User: The target is a bacterial type I site-specific deoxyribonuclease, possibly a single domain of it.

Target sequence: MDFKDQIKQIGDRVAKLKDNILTEEATKTSFVLPFLQCLGYDIFDPLEVVPEYVCDIPTKKGEKIDYAIFKDGQPMILIECKHWQQDLDLHDGQLLRYFTVSKARFGILTNGINYRFYTDLVAPNIMDEKPFFEIKIDELKEQQIEKLKEFQKSTLRCFS

Starting binder: MSELEQLFNFYLEAFERGLTNEETTEIYERGRAIYEKDPENKLAGLPYRHYKSMYEAMMKKLAQ

Backbone model:
Amino acid sequence: MDFKDQIKQIGDRVAKLKDNILTEEATKTSFVLPFLQCLGYDIFDPLEVVPEYVCDIPTKKGEKIDYAIFKDGQPMILIECKHWQQDLDLHDGQLLRYFTVSKARFGILTNGINYRFYTDLVAPNIMDEKPFFEIKIDELKEQQIEKLKEFQKSTLRCFS
Amino acid sequence: MSELEQLFNFYLEAFERGLTNEETTEIYERGRAIYEKDPENKLAGLPYRHYKSMYEAMMKKLAQ
Repeated sequence: MDFKDQIKQIGDRVAKLKDNILTEEATKTSFVLPFLQCLGYDIFDPLEVVPEYVCDIPTKKGEKIDYAIFKDGQPMILIECKHWQQDLDLHDGQLLRYFTVSKARFGILTNGINYRFYTDLVAPNIMDEKPFFEIKIDELKEQQIEKLKEFQKSTLRCFS
Repeated sequence: MSELEQLFNFYLEAFERGLTNEETTEIYERGRAIYEKDPENKLAGLPYRHYKSMYEAMMKKLAQ
């Protein structure tokens, strides 16, 4: 089964089951983790997928990011998760702060259905205000699936 | 494949089919056993919090 078939199955599962998801924890376990696994990340390797990541430099007291994906010992992708019914926004600034402090290459804001991908196209280490890519996982277009392949573990490279 | 990963895969399959009370109980009990072996392991603990929440919701419904 190729990636296109696998990611479409993720989308079909989400579409079928979203009304059964009542909490943010349920969204993370049932929607977000399978998505990361589909991209090829080992969600059970604590050196690769770090839950409740706290950056070494303090950003805000008690603050933590839901997941950080590491490559070669460095944070590469930061992921902030919301319950699937919530609108995605950056009002609290948590993903923005962590992106800058950790020097990650990508930020993802998601509710398990919508995924917004951010990088620093304008100023190095300052997350852009607009996502460069966004999808709805249960309404994927072929062009979006091809773009998602760039984020697979086997494909993704650190930007220098 | 670790028992944590085997449980996660079992959960996803059961969730997609529609969890039975028996499956919800088994997932909770297996998740608890894994968690209690290493309570500091967030890779086990975070899914376990969800499994436990499902079990508690089921038990509350059955008590009505």

Advisor: All structures and outcomes here are computed predictions, not laboratory measurements.

User: What does L12M+T24I do to the binder? Leu12, in helix 1, touches target Pro34, while Thr24, in helix 2, has no steady contact.

Advisor: It gives a predicted gain and becomes the reference. Met12 reaches target Arg13 and Ser30 as well as Pro34, and binder Phe15 picks up target Phe31. Ile24 makes no lasting contact, so methionine's reach is a plausible reason, though the mutations are not separated.

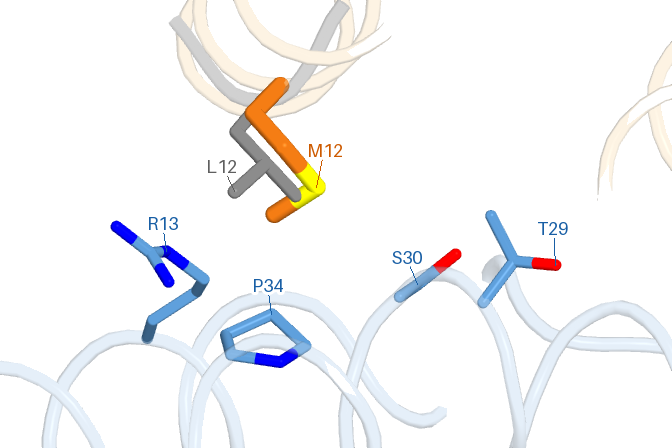
L12M near target Arg13, Ser30 and Pro34, with the old side chain gray, the new one orange and target residues blue. Dashes in these pictures mark polar contacts in a single prediction; the description keeps to bonds found in a majority of the models.

User: Next is L46N+H50N, in helix 3. Leu46 rests on target Pro51, Glu52 and Tyr67, and His50 on Glu25, Ala26 and Thr29.

Advisor: The modelled interface deteriorates sharply. Asn46 holds no steady contact, and Asn50 keeps only target Thr29. Together, these small polar residues probably cover too little surface.

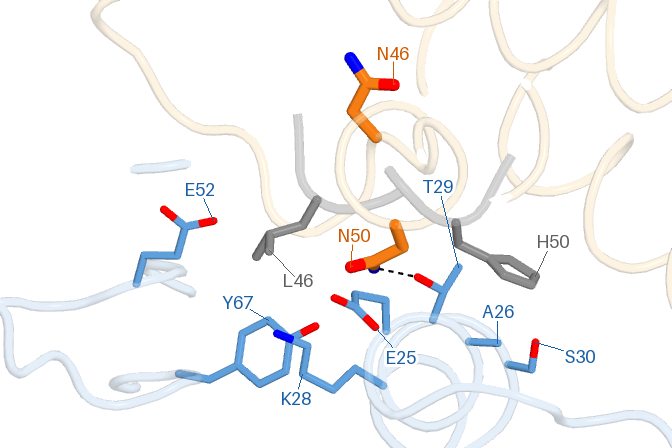
L46N+H50N beside target Glu25, Ala26, Thr29, Glu52 and Tyr67.

User: And L4F+F15H, in helix 1? Leu4 touches target Phe44, and Phe15 sits against Leu17, Ile21, Ser30 and Phe31.

Advisor: The predicted loss is large. Phe4 still meets target Phe44. His15 hydrogen-bonds to target Arg13 but retains only Leu17 of the old contacts, suggesting that a polar ring suits this greasy patch poorly.

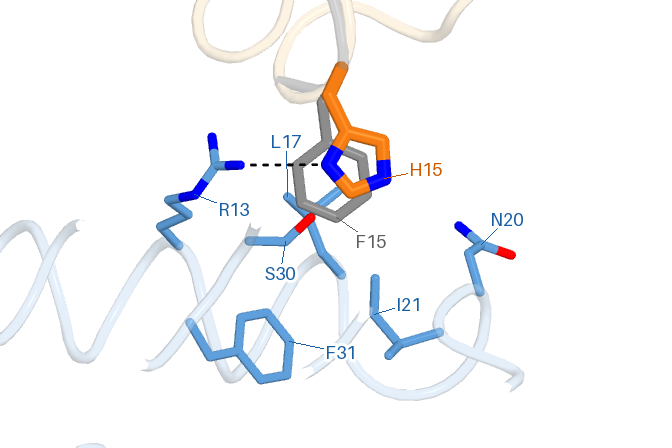
F15H among target Arg13, Leu17, Ile21 and Phe31.

User: What about F8K+R49F? Phe8, in helix 1, lies against target Thr29, Leu33, Pro34, Ile43 and Phe44. Arg49, in helix 3, forms salt bridges with Glu25 and Glu52.

Advisor: The predicted effect is strongly negative. The binder cannot be placed with confidence, so the new contacts are unknown. Putting a charge in a hydrophobic site and removing salt bridges could both contribute.

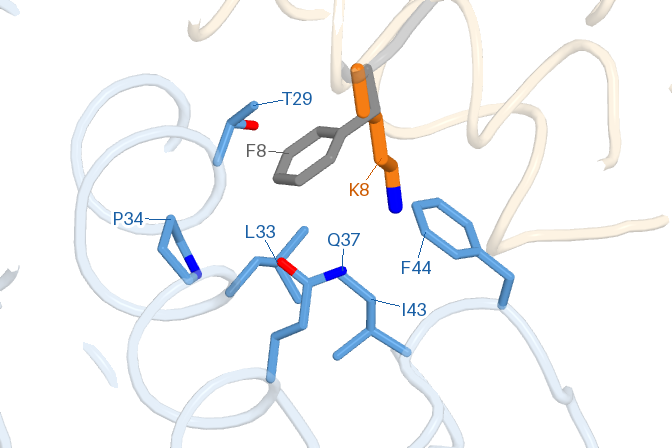
F8K, laid onto the earlier design's pose, near target Leu33, Ile43 and Phe44.

User: F8Y+P47F changes Phe8 in that same site, along with Pro47 in helix 3, which only grazes target Thr29. How does it fare?

Advisor: The modelled interface improves, making this the reference. Tyr8 keeps target Ile43 and Phe44 and hydrogen-bonds to the Thr29 backbone, while Phe47 covers Thr29, Leu33 and Phe44. The rings appear to share the hydrophobic surface, and replacing proline may also steady the helix. Neither mutation can take sole credit.

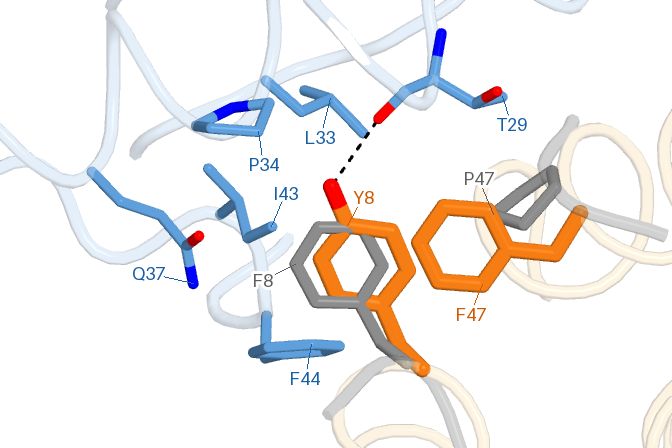
F8Y+P47F against target Thr29, Leu33, Ile43 and Phe44.

User: Then F47K+H50Y? Phe47 covers target Thr29, Leu33 and Phe44, and His50 touches Ala26 and Thr29.

Advisor: This is a predicted loss. Lys47 forms a salt bridge with target Glu25 and a hydrogen bond with Thr29, and Tyr50 adds Glu25 to histidine's contacts. These probably fail to replace the ring's packing against Leu33 and Phe44.

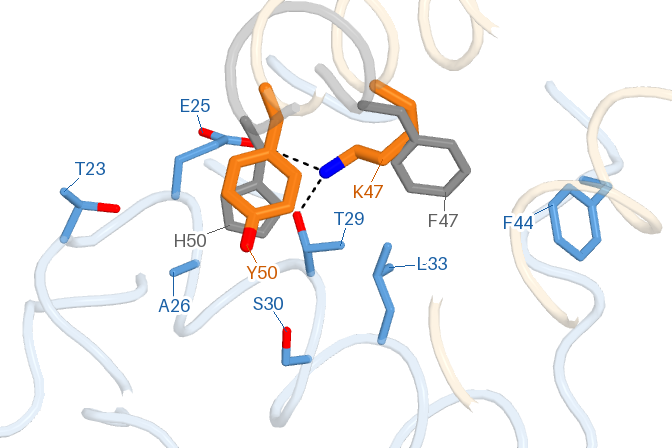
F47K+H50Y near target Glu25, Thr29, Leu33 and Phe44.

User: How about F15Y+L43F? Phe15 contacts target Leu17, Ile21, Ser30 and Phe31, while Leu43, in helix 3, touches Phe44 and Pro51.

Advisor: A large loss is predicted. Tyr15 lets go of target Phe31. Phe43 leaves Phe44 and meets Leu33, Ile43, Val49, Pro51 and Tyr67. That wider contact does not explain the loss, though the extra bulk may fit awkwardly.

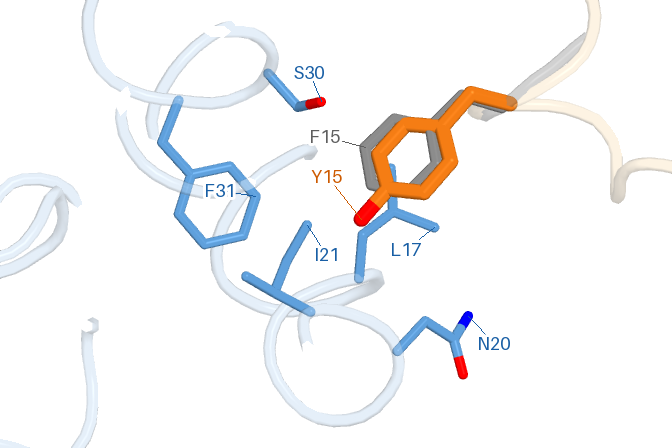
F15Y beside target Leu17, Ile21, Ser30 and Phe31.

User: What of K42R+L43V, in helix 3? Lys42 touches target Pro51 and hydrogen-bonds to the Glu52 backbone, and Leu43 lies on Phe44 and Pro51.

Advisor: The predicted effect is negative. Arg42 adds a hydrogen bond to the target's Pro51 backbone and Val43 adds Pro46, while binder Leu4 loses target Phe44. The contacts give no clear cause, although valine is less favorable in a helix.

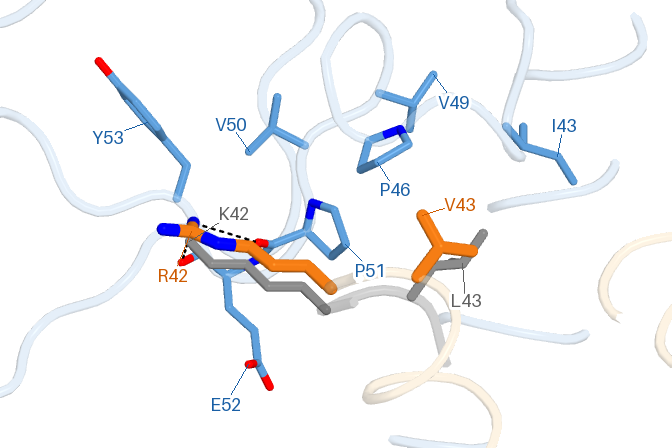
K42R+L43V near target Pro46, Pro51 and Glu52.

User: And M12L+F15L? Met12 touches target Arg13, Ser30 and Pro34, and Phe15 touches Leu17, Ile21, Ser30 and Phe31.

Advisor: The prediction is essentially unchanged, so the reference stays. Leu12 keeps only target Pro34, and Leu15 keeps Leu17 and Ile21. Smaller hydrophobic side chains seem adequate here, which also leaves the benefit of Met12 uncertain.

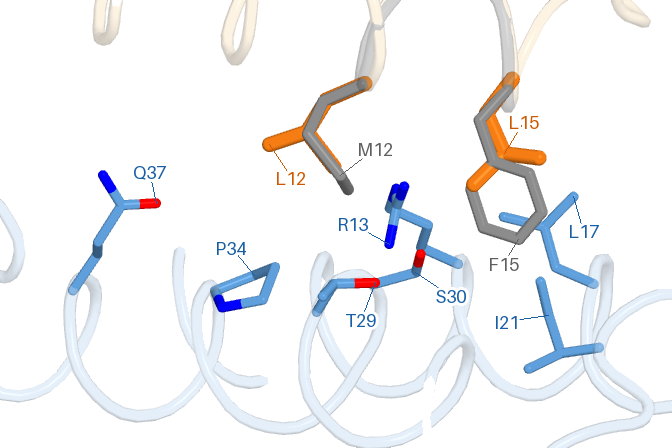
M12L+F15L near target Leu17, Ile21 and Pro34.

User: What happens with F15I+K42W? Phe15 fills the patch around target Leu17 and Ile21, and Lys42 meets Pro51 and Glu52.

Advisor: The modelled interface deteriorates. Ile15 retains only target Leu17. Trp42 lies against Pro51, Glu52 and Tyr67 and hydrogen-bonds to Glu52, but binder Leu43 and Leu46 lose their hold on Pro51 and Tyr67, respectively. The bulky ring may displace its neighbors.

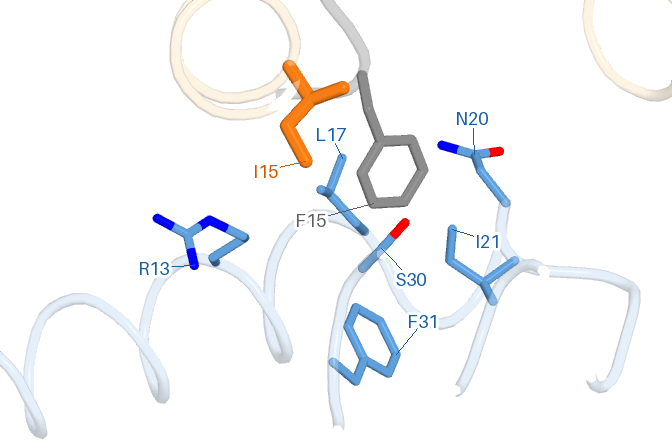
F15I beside target Leu17, Ile21 and Phe31.

User: Next is E16P+L43F. Glu16, in helix 1, has a salt bridge with target Arg13, a backbone hydrogen bond with Lys16 and contact with Leu17. Leu43 touches Phe44 and Pro51.

Advisor: The predicted effect is heavily negative. Pro16 keeps only target Leu17 and may distort the helix, while Phe43 again trades Phe44 for the area around Val49 and Tyr67. Both variants with L43F lose badly, which casts suspicion on it without isolating it.

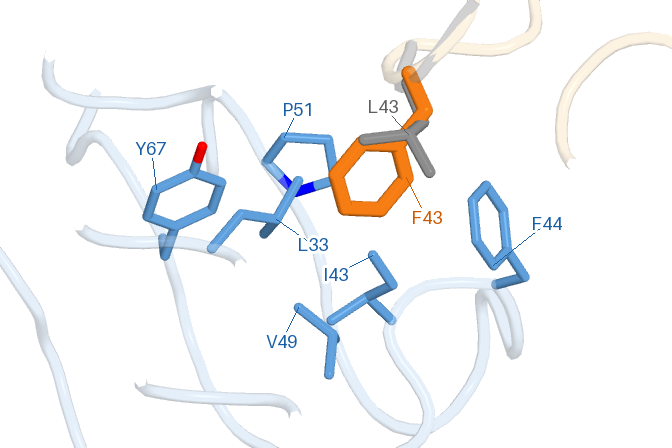
L43F among target Leu33, Ile43, Val49, Pro51 and Tyr67.

User: How does M12I+F15M compare? Met12 spans target Arg13, Ser30 and Pro34, next to Phe15 on the Leu17 patch.

Advisor: It comes out about level with the reference. Ile12 only brushes the target, and Met15 touches Leu17 and Ser30. Both positions apparently accept some other nonpolar shapes.

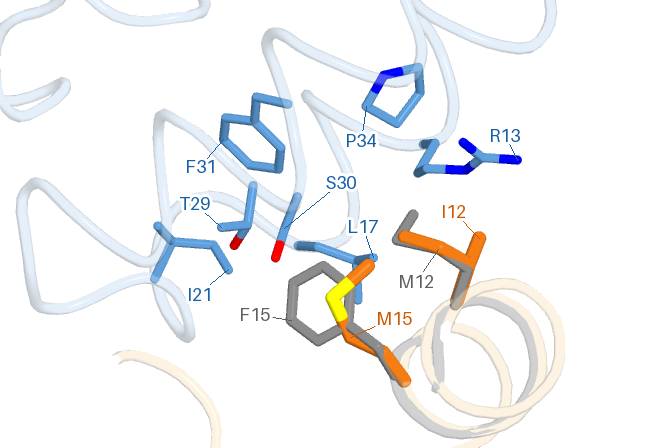
M12I+F15M near target Leu17, Ser30 and Pro34.

User: And M12E+K42R? Met12 lies on target Arg13, Ser30 and Pro34, and Lys42 on Pro51 and the Glu52 backbone.

Advisor: The outcome is a predicted loss. Arg42 reproduces lysine's contacts. Glu12 forms a salt bridge with target Arg13, but binder Tyr8 switches its hydrogen bond from target Thr29 to Gln37. The charge may unsettle this region, though arginine's share is unknown.

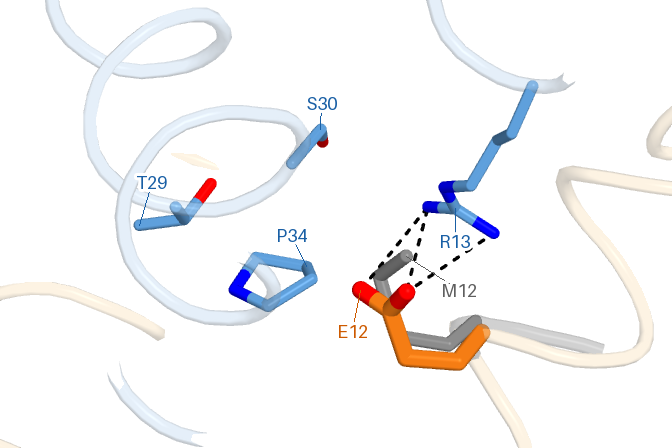
M12E near target Arg13, Thr29, Ser30 and Pro34.

User: What about E16R+L46G? Glu16 engages target Arg13, Lys16 and Leu17, and Leu46 now rests on Thr29 and Tyr67.

Advisor: The predicted effect is roughly neutral. Arg16 and Gly46 hardly reach the target, while binder Tyr8 and Tyr11 gain packing on target Thr29. Neither the salt bridge nor the leucine seems essential, hinting that His50 matters more in the earlier loss with L46N+H50N.

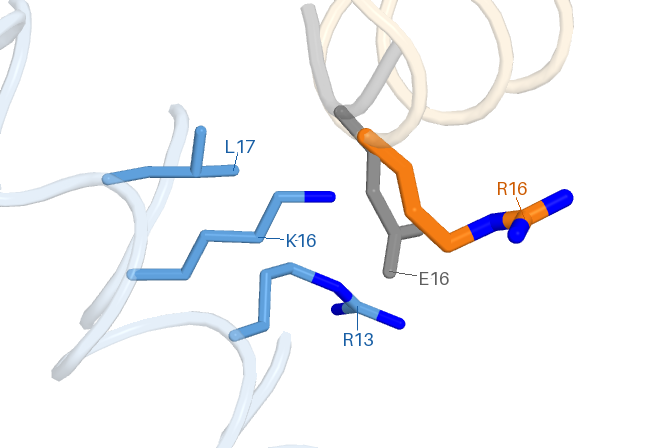
E16R beside target Arg13, Lys16 and Leu17.

User: Then F15L+L46E? Phe15 covers the target's Leu17 patch, and Leu46 touches Thr29 and Tyr67.

Advisor: The modelled interface holds about steady, and the reference remains. Leu15 touches only target Leu17. Glu46 forms a salt bridge with Lys28 and a hydrogen bond with Tyr67, but sits near the like-charged Glu52, so these effects may cancel.

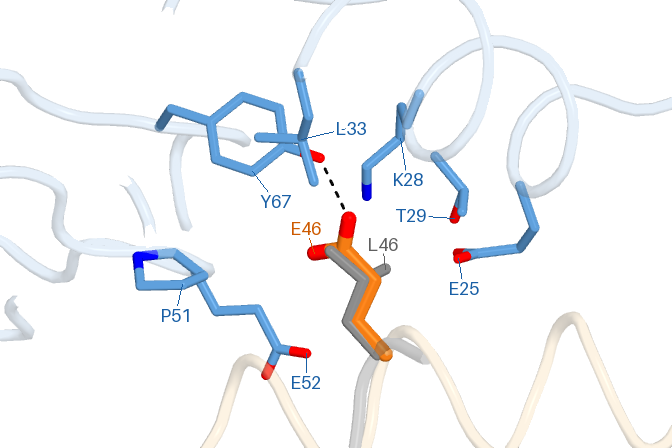
L46E among target Lys28, Glu52 and Tyr67.

User: What does Y8E+F47V do? Tyr8 bonds to the target's Thr29 backbone and touches Ile43 and Phe44, while Phe47 covers Thr29, Leu33 and Phe44.

Advisor: It brings a large predicted loss. Glu8 keeps only target Phe44, and Val47 just skims Thr29. Removing both rings probably leaves the hydrophobic surface poorly covered, with a charge beside it.

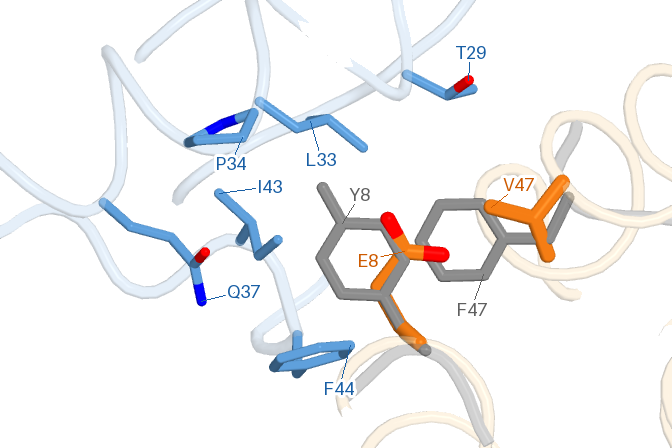
Y8E+F47V near target Thr29, Leu33, Ile43 and Phe44.

User: And M12P+K42N? Met12 contacts target Arg13, Ser30 and Pro34, and Lys42 contacts Pro51 and Glu52.

Advisor: The modelled interface deteriorates markedly. Asn42 stays on target Pro51, bonding to its backbone, while Pro12 scarcely meets Arg13. Binder Tyr8 loses its bond to target Thr29, and binder Phe47 loses target Phe44. A proline within helix 1 plausibly disturbs the surrounding fit.

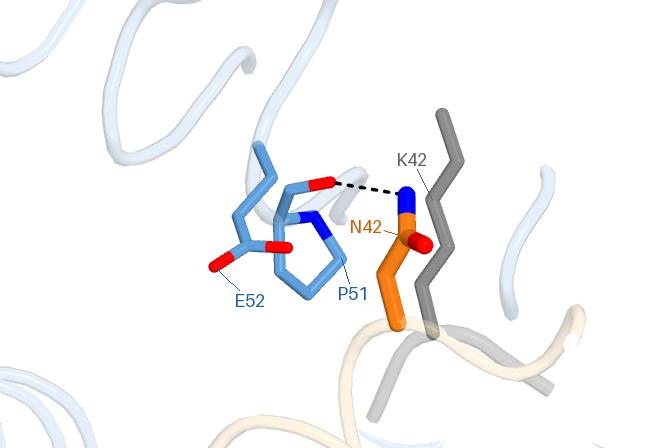
K42N beside target Pro51 and Glu52.

User: How about M12I+K42A, again replacing the methionine on target Arg13, Ser30 and Pro34 and the lysine on Pro51 and Glu52?

Advisor: Little change is predicted. Ile12 makes only glancing contact, and Ala42 keeps target Pro51 without the hydrogen bond. That bond looks dispensable, so losing it is unlikely to explain the previous variant.

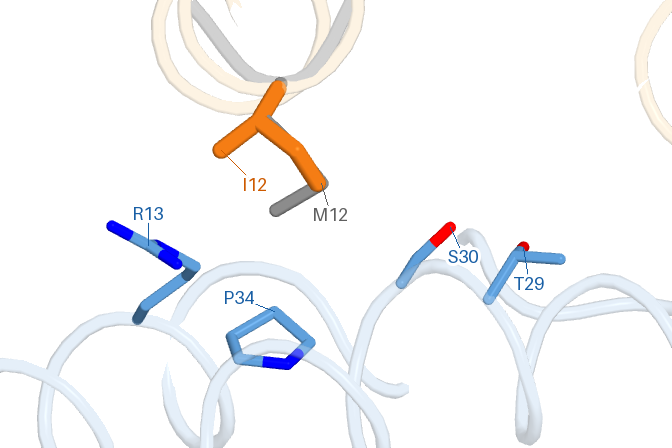
M12I near target Thr29, Ser30 and Pro34.

User: What about Y11N+R49K? Tyr11, in helix 1, both touches and hydrogen-bonds to target Ser30, and Arg49 has a salt bridge with Glu52.

Advisor: The predicted effect is negative. Asn11 has no stable contact, and Lys49 pairs with target Glu25 instead. Since a salt bridge survives, losing the tyrosine may matter more, though the pairing leaves this open.

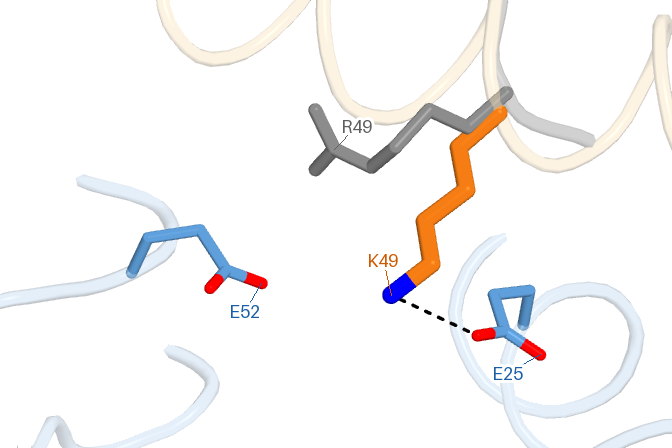
R49K near target Glu25 and Glu52.

User: Which design is best overall, and what does this target want?

Advisor: The best carries F8Y+L12M+T24I+P47F. It has a confidently modelled interface and a large predicted gain over the start.

Final binder: MSELEQLYNFYMEAFERGLTNEEITEIYERGRAIYEKDPENKLAGLFYRHYKSMYEAMMKKLAQ

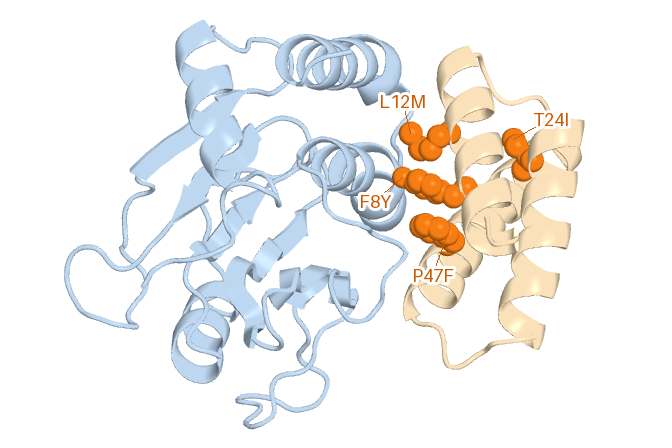
The whole final complex, with the target pale blue, the binder pale orange and side chains that differ from the start as orange spheres.

Every variant pairs mutations, so lessons about single positions are inferences. The predictions favor aromatic rings at binder positions 8 and 47, covering target Thr29, Leu33, Ile43 and Phe44. They also favor keeping Tyr11 on target Ser30, Leu43 on target Phe44 and Pro51, His50 on target Ala26 and Thr29, and Arg49 near target Glu52.

Nonpolar side chains suit binder positions 12 and 15: methionine, leucine or isoleucine at 12, and phenylalanine, leucine or methionine at 15, facing target Leu17. Binder positions 16, 42 and 46 each tolerate some loss of contact.

The predictions argue against charges at binder positions 8, 12 and 47, proline at 12 or 16, histidine, tyrosine or isoleucine at 15, and added bulk at 42 or 43. Here, a new salt bridge or a wider set of contacts does not by itself mean a predicted gain.